Mutations in a nanobody modelled against lipoprotein signal peptidase

Target, lipoprotein signal peptidase from Gammaproteobacteria (possibly a single domain of it): MCISPKVHNDEVEAVVKLWIDKVIIGLNFCPFAKKEIQRNTVRYAIYASTHVNDALSQFIEELAILDQQQDIQTTLLVFSNGFSDFEEYLDMLGLANSLMEQGGYGGIYQVASFHPDYCFDGEAQNDPANYTNRSPYPILHILRESSIEDALKRYPEPESIPKNNIAKARKLGSSFLKALLK

Starting nanobody, numbered sequentially along the chain: QVQLVESGGGLVQAGGSLRLSCAVSGRRFNVNDFGWFRQAPGKEREFVATIGSSGSYTLYADSVKGRFTISRDTAKNMVFLQMNSLKIEDTALYYCAVAENGPFLIRRYVYAYSYWGQGTQVTVSS

Computed backbone of the complex, before any changes:
């Protein structure tokens, strides 16, 4: 028996918010995230379709929403039912990036990738470092480049963030990090 | 298994031109931005240019804008840097790099790039 779309989306959003609280903020994987959450400037767009063309249409619509609504700092486009295969997700991401660039949004927005099976190029699937980008659902995280620039001005060593995250994830280990996602 | 191999460097007189090539092998590159960086002796690695995954978006450091052109051939997995009107201060080891998709990646900064080539030397003489 299927849960209604509205109730399902609320549950998906709650799972994503818990992940942000426990992992992204709780482990300080993104030093800037707490402020944006406190300001209520994050848009959560939950999308159930499994079809690439529909996903790309929604992605373009989300870019337009960011253009129109200055009070939204960033958007998490969450795929609640689709793109569970990491290679399929990467194909969709590549097409989304191409549409963004061809649409004149290059340099204005960028997309950060989060996926349940995220794996950094050249790393082992079981490397704890992968958990810096593993999320409960496939996500296209749409950021304003101007917002990233401003945040990085206030962070004295921005180049250390990925290195520190990797080291922390490896120290904590995969079993611990996996348990936080449950 | 991602490999980046730069070529096309050499000795050139000021005002001359060089074309750098970067052969890229390994996994999928249709989602990845690429960049050129350079490192002069005693200096930090600095941004030169970046190109988007589709090839339609480019960004240049102010010091090279109008003189350098980045391009890519996705079918051949190649990235290029056409360098015109070369100056002595352009002398450096030039690196090709591929960006990873992750949070807070700004393509002008070294931290945004996950794989690097060995570099090709460009030397500009007076």
């Amino acid at each position: 028996m299927c849960i209604s779309p509205k109730v399902h989306n609320d549950e998906v959003e709650a799972v994503v918010k818990l992940w942000i609280d426990k992992v992204i903020i709780g482990l300080n994987f993104c030093p800037f995230a707490k402020k944006e959450i406190q300001r209520n400037t994050v848009r959560y767009a939950i999308y159930a379709s499994t079809h690439v063309n529909d996903a790309l249409s929604q992605f373009i619509e989300e870019l337009a929403i960011l253009d129109q609504q200055q009070d939204i700092q960033t958007t998490l486009l969450v795929f609640s039912n689709g793109f569970s295969d990491f290679e399929e997700y990467l194909d969709m991401l590549g097409l989304a990036n191409s549409l963004m660039e061809q649409g004149g949004y290059g340099g204005i927005y960028q997309v950060a990738s989060f996926h349940p099976d995220y794996c950094f190029d050249g790393e082992a699937q079981n490397d704890p470092a992968n958990y810096t980008n593993r999320s409960p659902y496939p996500i296209l995280h749409i950021l304003r480049e101007s917002s990233i620039e401003d945040a990085l001005k206030r962070y004295p060593e921005p180049e250390s963030i990925p290195k520190n995250n990797i080291a922390k994830a490896r120290k904590l280990g995969s079993s611990f990090l996996k348990a936080l996602l449950k | 298994q991602v490999q980046l191999v730069e070529s096309g460097g050499g000795l050139v007189q000021a005002g001359g031109s060089l074309r750098l090539s970067c052969a890229v092998s390994g996994r999928r590159f249709n989602v990845n931005d690429f960049g050129w960086f350079r490192q002069a002796p005693g200096k930090e690695r600095e941004f030169v240019a970046t190109i988007g995954s589709s090839g339609s978006y480019t960004l240049y450091a102010d010091s090279v804008k109008g003189r350098f052109t980045i391009s890519r051939d996705t079918a051949k997995n190649m990235v290029f840097l056409q360098m015109n009107s070369l100056k002595i201060e352009d002398t450096a080891l030039y690196y090709c790099a591929v960006a990873e998709n992750g949070p807070f990646l700004i393509r002008r900064y070294v931290y945004a790039y996950s794989y690097w080539g060995q570099g090709t030397q460009v030397t500009v003489s007076s």

All structures and binding outcomes described here were predicted by computation, and none was measured.

Round 1. G52H weakened the modelled interaction relative to the starting design. The binder's G52, in CDR2, had made no steady contact with the target, and with histidine there the nanobody could no longer be placed with confidence. Glycine fits tight spaces and permits unusual backbone angles, so the ring may have crowded the site or reshaped the loop, although the contacts gave no direct explanation. The starting design remained the incumbent.

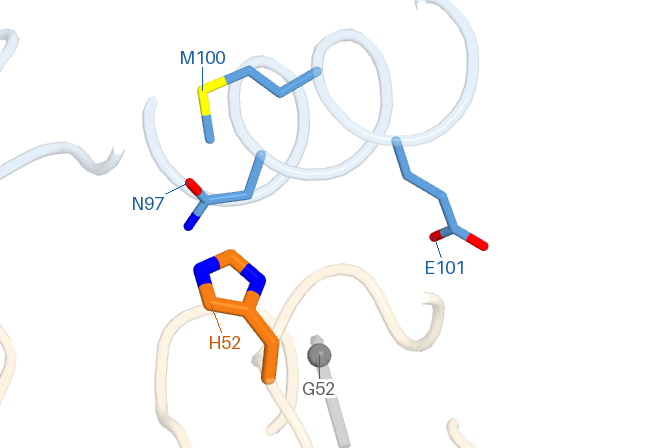
G52H near target N97, M100 and E101, with the old residue in gray, the new one in orange and the target's residues in blue. Dashes in these pictures mark polar contacts in a single prediction; the text counts only contacts that most of the models share.

Round 2. N30Y+E100H+G102L+F104D was predicted to be severely damaging and was discarded. No reliable binding mode emerged. In the incumbent, F104 of CDR3 had rested in a hydrophobic patch formed by target C30, F32, L143 and I148. The binder's G102 had only grazed target A112 and N133, while its N30 and E100 had no steady partners. Replacing an aromatic ring with a small, charged carboxylate in nonpolar surroundings was the likeliest cause, but its effect could not be separated from the other mutations.

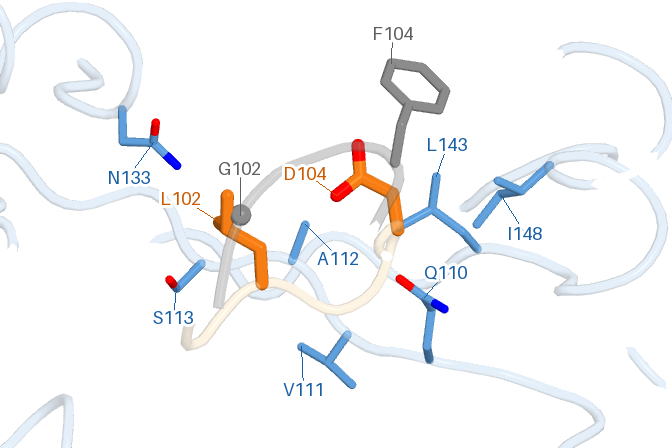
F104D and G102L, with the variant laid onto the earlier design's pose, beside target Q110 to S113, N133, L143 and I148.

Round 3. With S53Y+I106M+R108H+Y115L, the modelled interaction got weaker, and the starting design was kept. In CDR3, I106 had lain against I148 and E149 on a target helix, and R108 had formed a salt bridge with the same glutamate. The binder's S53 and Y115 had lacked stable contacts. Methionine is more flexible than isoleucine, and histidine is shorter than arginine and mostly uncharged, so the hold on this helix may have loosened. The variant's position on the target was too uncertain to confirm this or to single out a mutation.

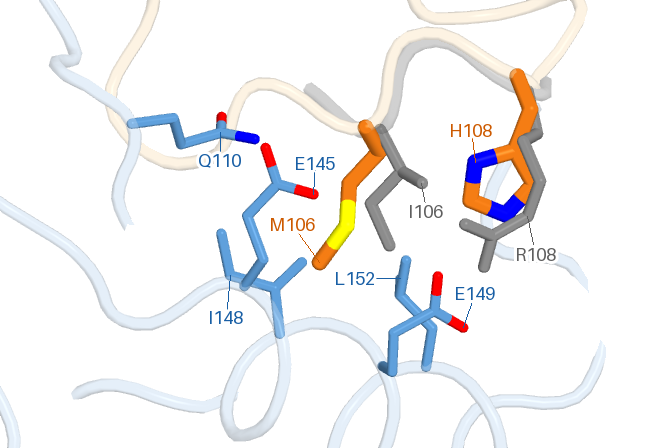
I106M and R108H, with the variant laid onto the earlier design's pose, beside target Q110, E145, I148, E149 and L152.

Round 4. F104Y+V110P made the modelled interaction much stronger and became the incumbent. The binder's Y104 occupied the same patch as the phenylalanine, against target C30, F32, L143 and I148, and position 110 of CDR3 had no steady contact as either valine or proline. The new contacts arose elsewhere: binder V2 and R28 settled against target D121, and binder S56 against target E101. Proline restricts the backbone and may have held CDR3 in a favorable shape, but neither mutation was tested alone.

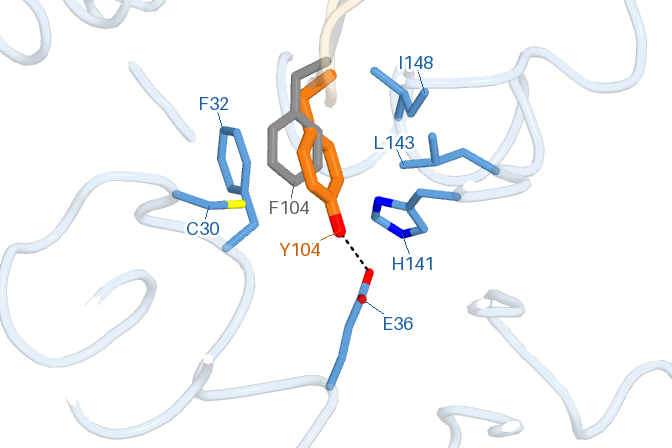
F104Y among target C30, F32, E36, H141, L143 and I148.

Round 5. I106F+Y115A left the modelled interaction much weaker and was not kept. In the incumbent, I106 had nestled against the nonpolar target residues I148 and L152, whereas F106 lay against the acidic E145 and E149. Alanine at binder position 115 removed the tyrosine's hydrogen bond to the backbone of target D121. The binder's P103 also lost target A112, and its Y104 lost target L143 and I148. The larger ring at 106 may have pushed the loop out of its hydrophobic seat, although the missing tyrosine could have contributed as well.

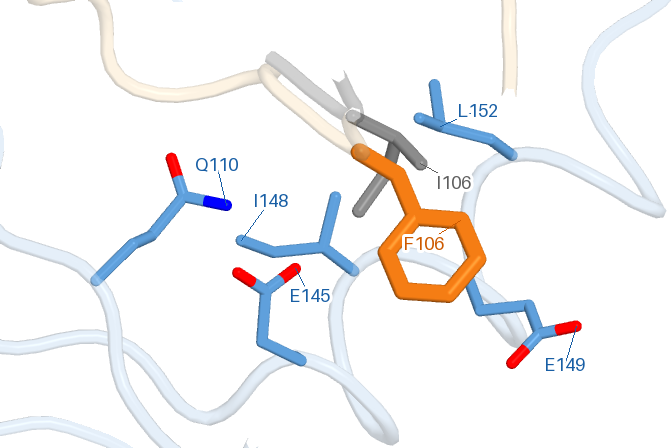
I106F beside target Q110, E145, I148, E149 and L152.

Round 6. R108H alone was predicted to be tolerated, with no appreciable change. The salt bridge to target E149 gave way to a glancing contact, while the binder's Y104 exchanged target L143 for I161 and its P103 left target A112. The bridge therefore seemed dispensable in this background, perhaps because exposed ion pairs compete with water. This also made R108H a less likely sole cause of the result in round 3. The incumbent stayed, with its arginine.

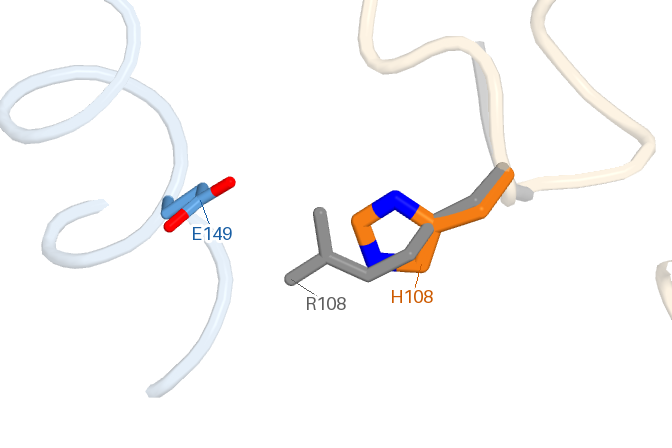
R108H opposite target E149.

Round 7. R28E+V31G, both in CDR1, was predicted to be highly damaging, and the incumbent was retained. The binder's R28 had formed a salt bridge with target E87, lain against L90 and D121, and hydrogen-bonded to D121 through its backbone. Glutamate kept none of these contacts, plausibly because the acidic neighborhood repelled it. Binder V31 had only brushed target L90, G94 and N97, and G31 instead made a backbone hydrogen bond to D121. Binder V2, S54 and S56 lost their packing against target D121, S98 and E101, respectively, suggesting a wider shift to which either mutation could have contributed.

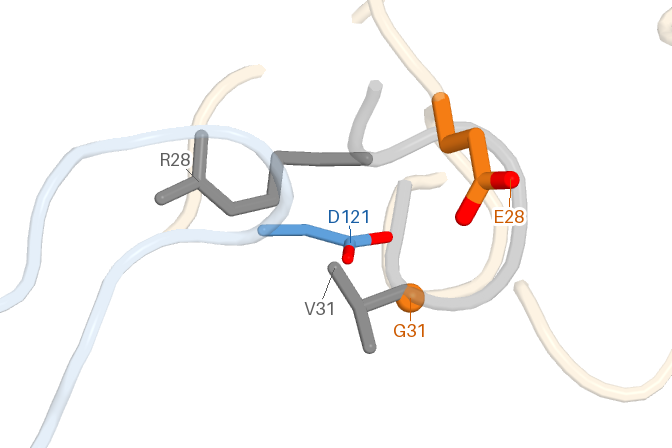
R28E and V31G near target D121, with the old binder laid onto the new pose.

Round 8. The CDR2 mutation S56R weakened the modelled interaction and was dropped. Arginine lay against target E101 and Q102, just as serine had, without forming a salt bridge to the glutamate. A new bridge did appear between binder R27 and target E87, so the contacts did not readily explain the decline. The long, charged side chain may have cost flexibility and hydration without finding a partner to repay them.

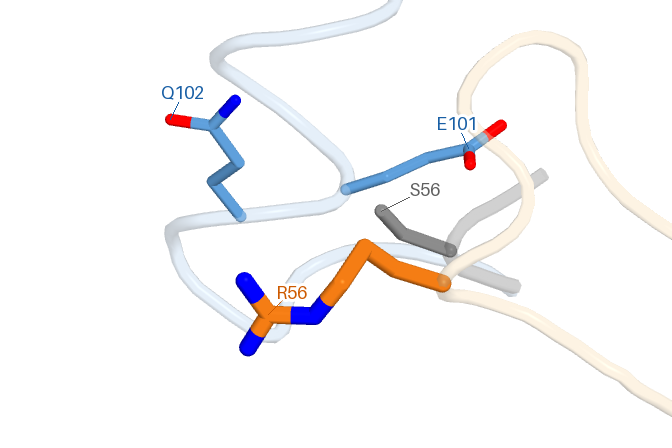
S56R beside target E101 and Q102.

Round 9. A99R was predicted to be advantageous and was carried forward in the new incumbent. Alanine at this position near the start of CDR3 had made no steady contact, whereas arginine reached Q110, on a target strand, and formed a hydrogen bond. The binder's E100 also gained contact with target D121. The improvement came even though binder P103 lost target A112 and F114, and binder Y104 lost target I148. Unlike the arginine in round 8, this one found a specific polar partner, which probably explained the benefit.

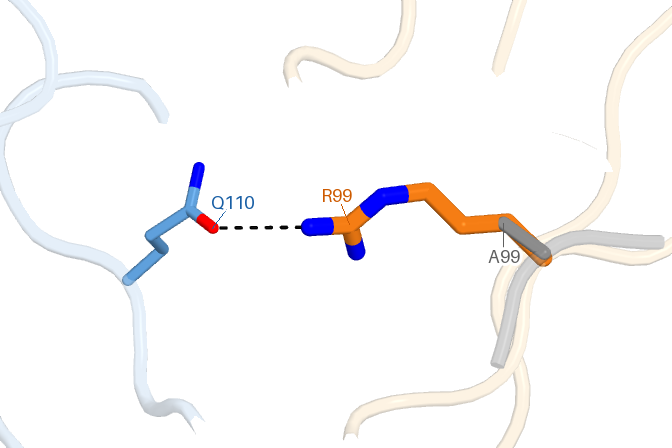
A99R with target Q110.

Round 10. Under S54L+E100W the modelled interaction became far weaker, so neither mutation was adopted. In CDR2, S54 had hydrogen-bonded to target E101 through both backbone and side chain. Leucine kept the backbone bond and the contact with target S98, and packed against E101 and Q102, but had no hydroxyl to offer. In CDR3, W100 stayed against target F120 and reached P162, but lost the glutamate's packing and hydrogen bond with D121. New hydrogen bonds from binder S56 to target E101, and renewed contact of binder P103 with target F114, did not compensate. Hydrophobic bulk appeared to be a poor substitute for polar contacts at one or both sites.

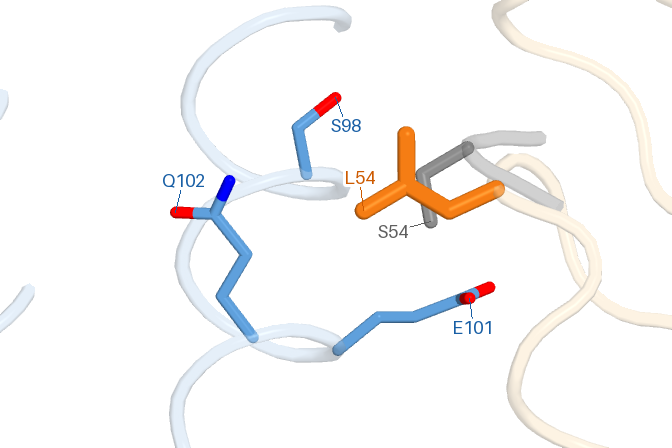
S54L beside target S98, E101 and Q102.

Round 11. Y57K+N101K+G102D+L105K was predicted to be very damaging, and the incumbent stood. The variant had no dependable position on the target. Previously, Y57 of CDR2 had covered target E101, G106 and G107. In CDR3, N101 had made a backbone hydrogen bond to target S113, G102 had sat lightly against A112 and N133, and L105 had rested on P162. Charged groups are costly to withdraw from water and probably suited these close-fitting sites poorly, though no individual mutation could be held responsible.

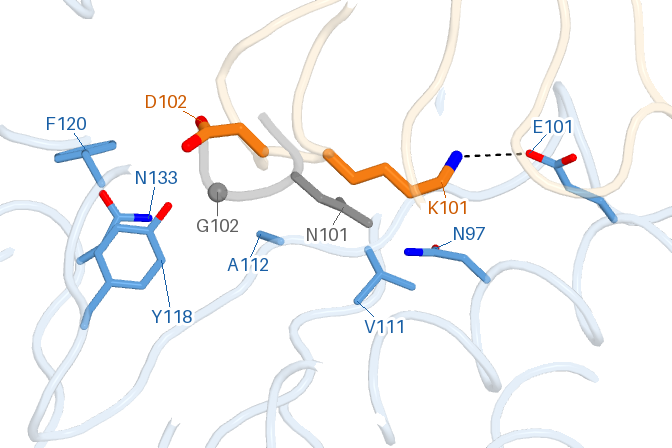
N101K and G102D with target N97, E101, V111, A112, Y118, F120 and N133.

Round 12. N101D gave a weaker modelled interaction and was set aside. Locally, the aspartate looked well accommodated, packing against and hydrogen-bonding to target S113 and Y118. Binder P103 also gained target A112 and L143, and binder I106 gained target E149. However, the bond from binder R99 to target Q110 disappeared, as did the contacts of binder E100 with target D121. A second negative charge directly beside E100 may have rearranged the loop, so that the local gains came at the expense of more useful contacts.

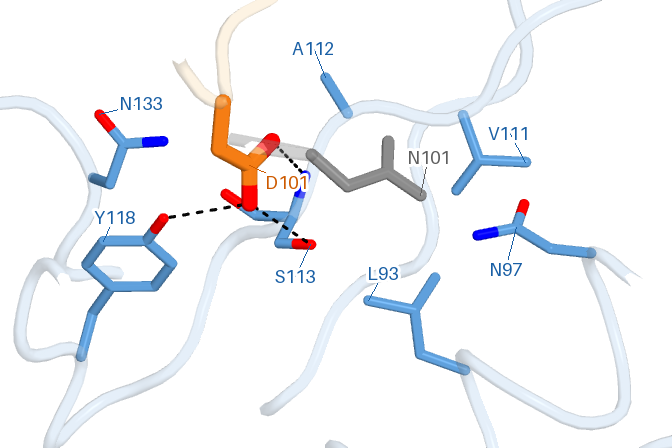
N101D among target L93, N97, V111, A112, S113, Y118 and N133.

Round 13. R28M was predicted to be tolerated, leaving the interaction essentially unchanged and the incumbent in place. The binder's R28 had lain along target L90 and D121 and hydrogen-bonded to the backbone of C119. Methionine kept L90 and D121, added F86 and F120, and bonded to D121 through its backbone. Binder R27 took over the bond to target C119, and binder V31 packed against target L90 and L93, while binder E100 lost its packing on target D121. Together with round 7, this suggested that position 28 needed a long side chain able to pack more than it needed a positive charge.

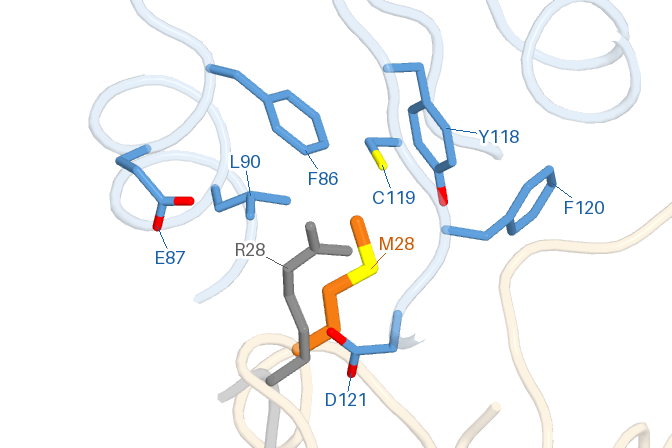
R28M among target F86, E87, L90 and Y118 to D121.

Round 14. V31T+G102S+P103G+Y104F strengthened the modelled interaction, and the variant became the incumbent. In CDR1, T31 touched the target only lightly, much as valine had. In CDR3, positions 102 and 103 had been marginal contacts, but S102 now packed against target F120 and made a backbone hydrogen bond to N133, while G103 and F104 both bonded through their backbones to target Q110. The restored phenylalanine sat against target C30, F32, I148 and I161, where tyrosine had contacted C30, H141 and L143. Binder N32 and E100 gained hydrogen bonds to target D121 and Y118, respectively, and binder I106 gained target E149. Binder E100 lost its packing on target D121, and binder Y115 its bond to that residue. Exchanging proline for glycine frees a backbone NH and adds flexibility, which may have let the loop fit the target strand, but the credit belonged to the set as a whole.

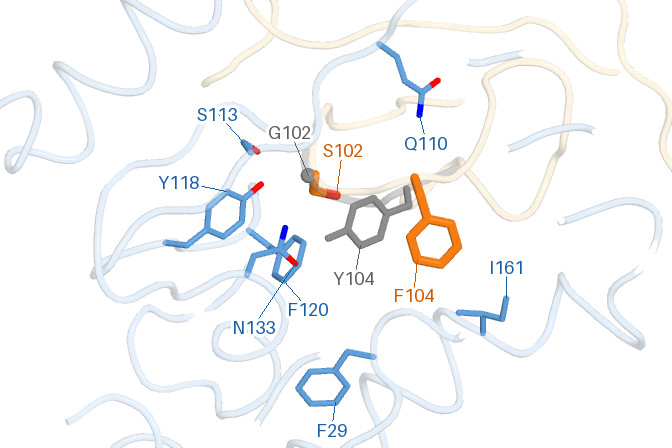
Y104F and G102S with target F29, Q110, S113, Y118, F120, N133 and I161.

Round 15. T31N+Y111R made the modelled interaction much weaker and was not retained. The binder's N31 gained a hydrogen bond to the backbone of target L90, but nearby R28 lost its contacts with target F86, C119 and D121. In CDR3, Y111 had lain across target P158 and E159, whereas arginine kept only E159 and formed no salt bridge. Aromatic rings pack well on proline, so the loss of that pairing, the disturbance of CDR1, or both may have been responsible.

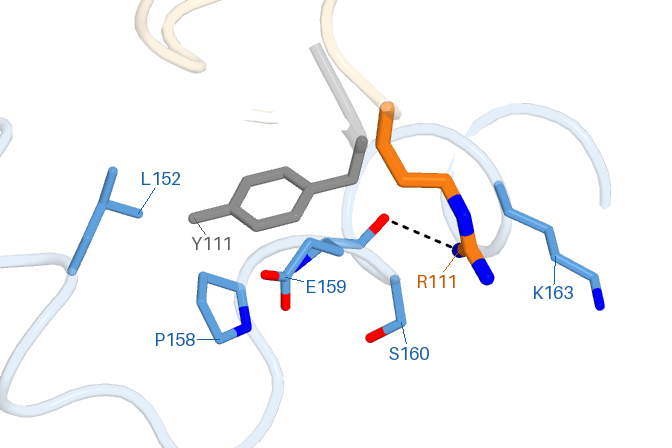
Y111R beside target L152, P158, E159, S160 and K163.

The best design was the incumbent from round 14, which carried V31T+A99R+G102S+P103G+V110P relative to the start, with position 104 back at phenylalanine. Its interface was modelled with confidence, and its predicted interaction was far stronger than that of the starting nanobody.

Final sequence: QVQLVESGGGLVQAGGSLRLSCAVSGRRFNTNDFGWFRQAPGKEREFVATIGSSGSYTLYADSVKGRFTISRDTAKNMVFLQMNSLKIEDTALYYCAVRENSGFLIRRYPYAYSYWGQGTQVTVSS

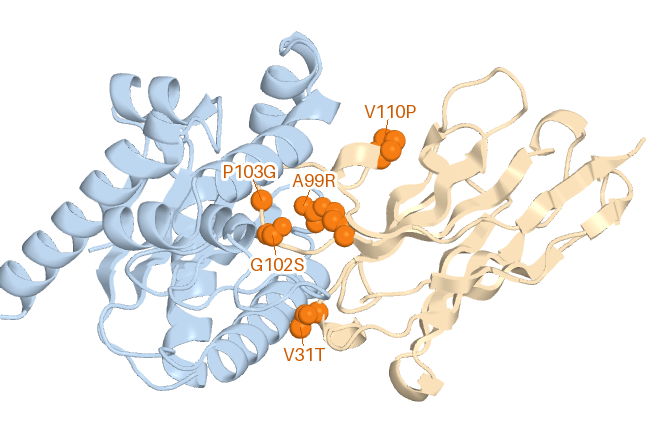
The whole final complex, with the target in pale blue, the binder in pale orange and the side chains that differ from the start as orange spheres.

Overall, the predictions favored a binder whose CDR3 combined hydrophobic packing with well-placed hydrogen bonds. Binder position 104 suited an aromatic ring, phenylalanine or tyrosine, in the patch around target C30, F32 and I148. The best design also kept isoleucine at 106 against target I148 and L152, leucine at 105 on P162, and tyrosine at 111 on P158. Arginine at 99, bonded to target Q110, was the only mutation predicted to help on its own. Glutamate at 100, neutral asparagine at 101 and small residues at 102 and 103 supported hydrogen bonds to target Q110, S113, Y118, D121 and N133. Proline at 110 accompanied the largest gain without a steady contact of its own, while the salt bridge from binder R108 appeared optional.

Outside CDR3, the predictions favored a long side chain, arginine or methionine, at binder position 28 against target L90 and D121. In CDR2 they favored glycine at 52 and small polar residues at 54 and 56, with Y57, around target E101. Taken singly, G52H, S56R and N101D were changes to avoid. Acidic residues at 28 or 104, large hydrophobes at 54 or 100, phenylalanine at 106 and the removal of tyrosine at 57, 111 or 115 were also disfavored, though only ever as part of combined mutations.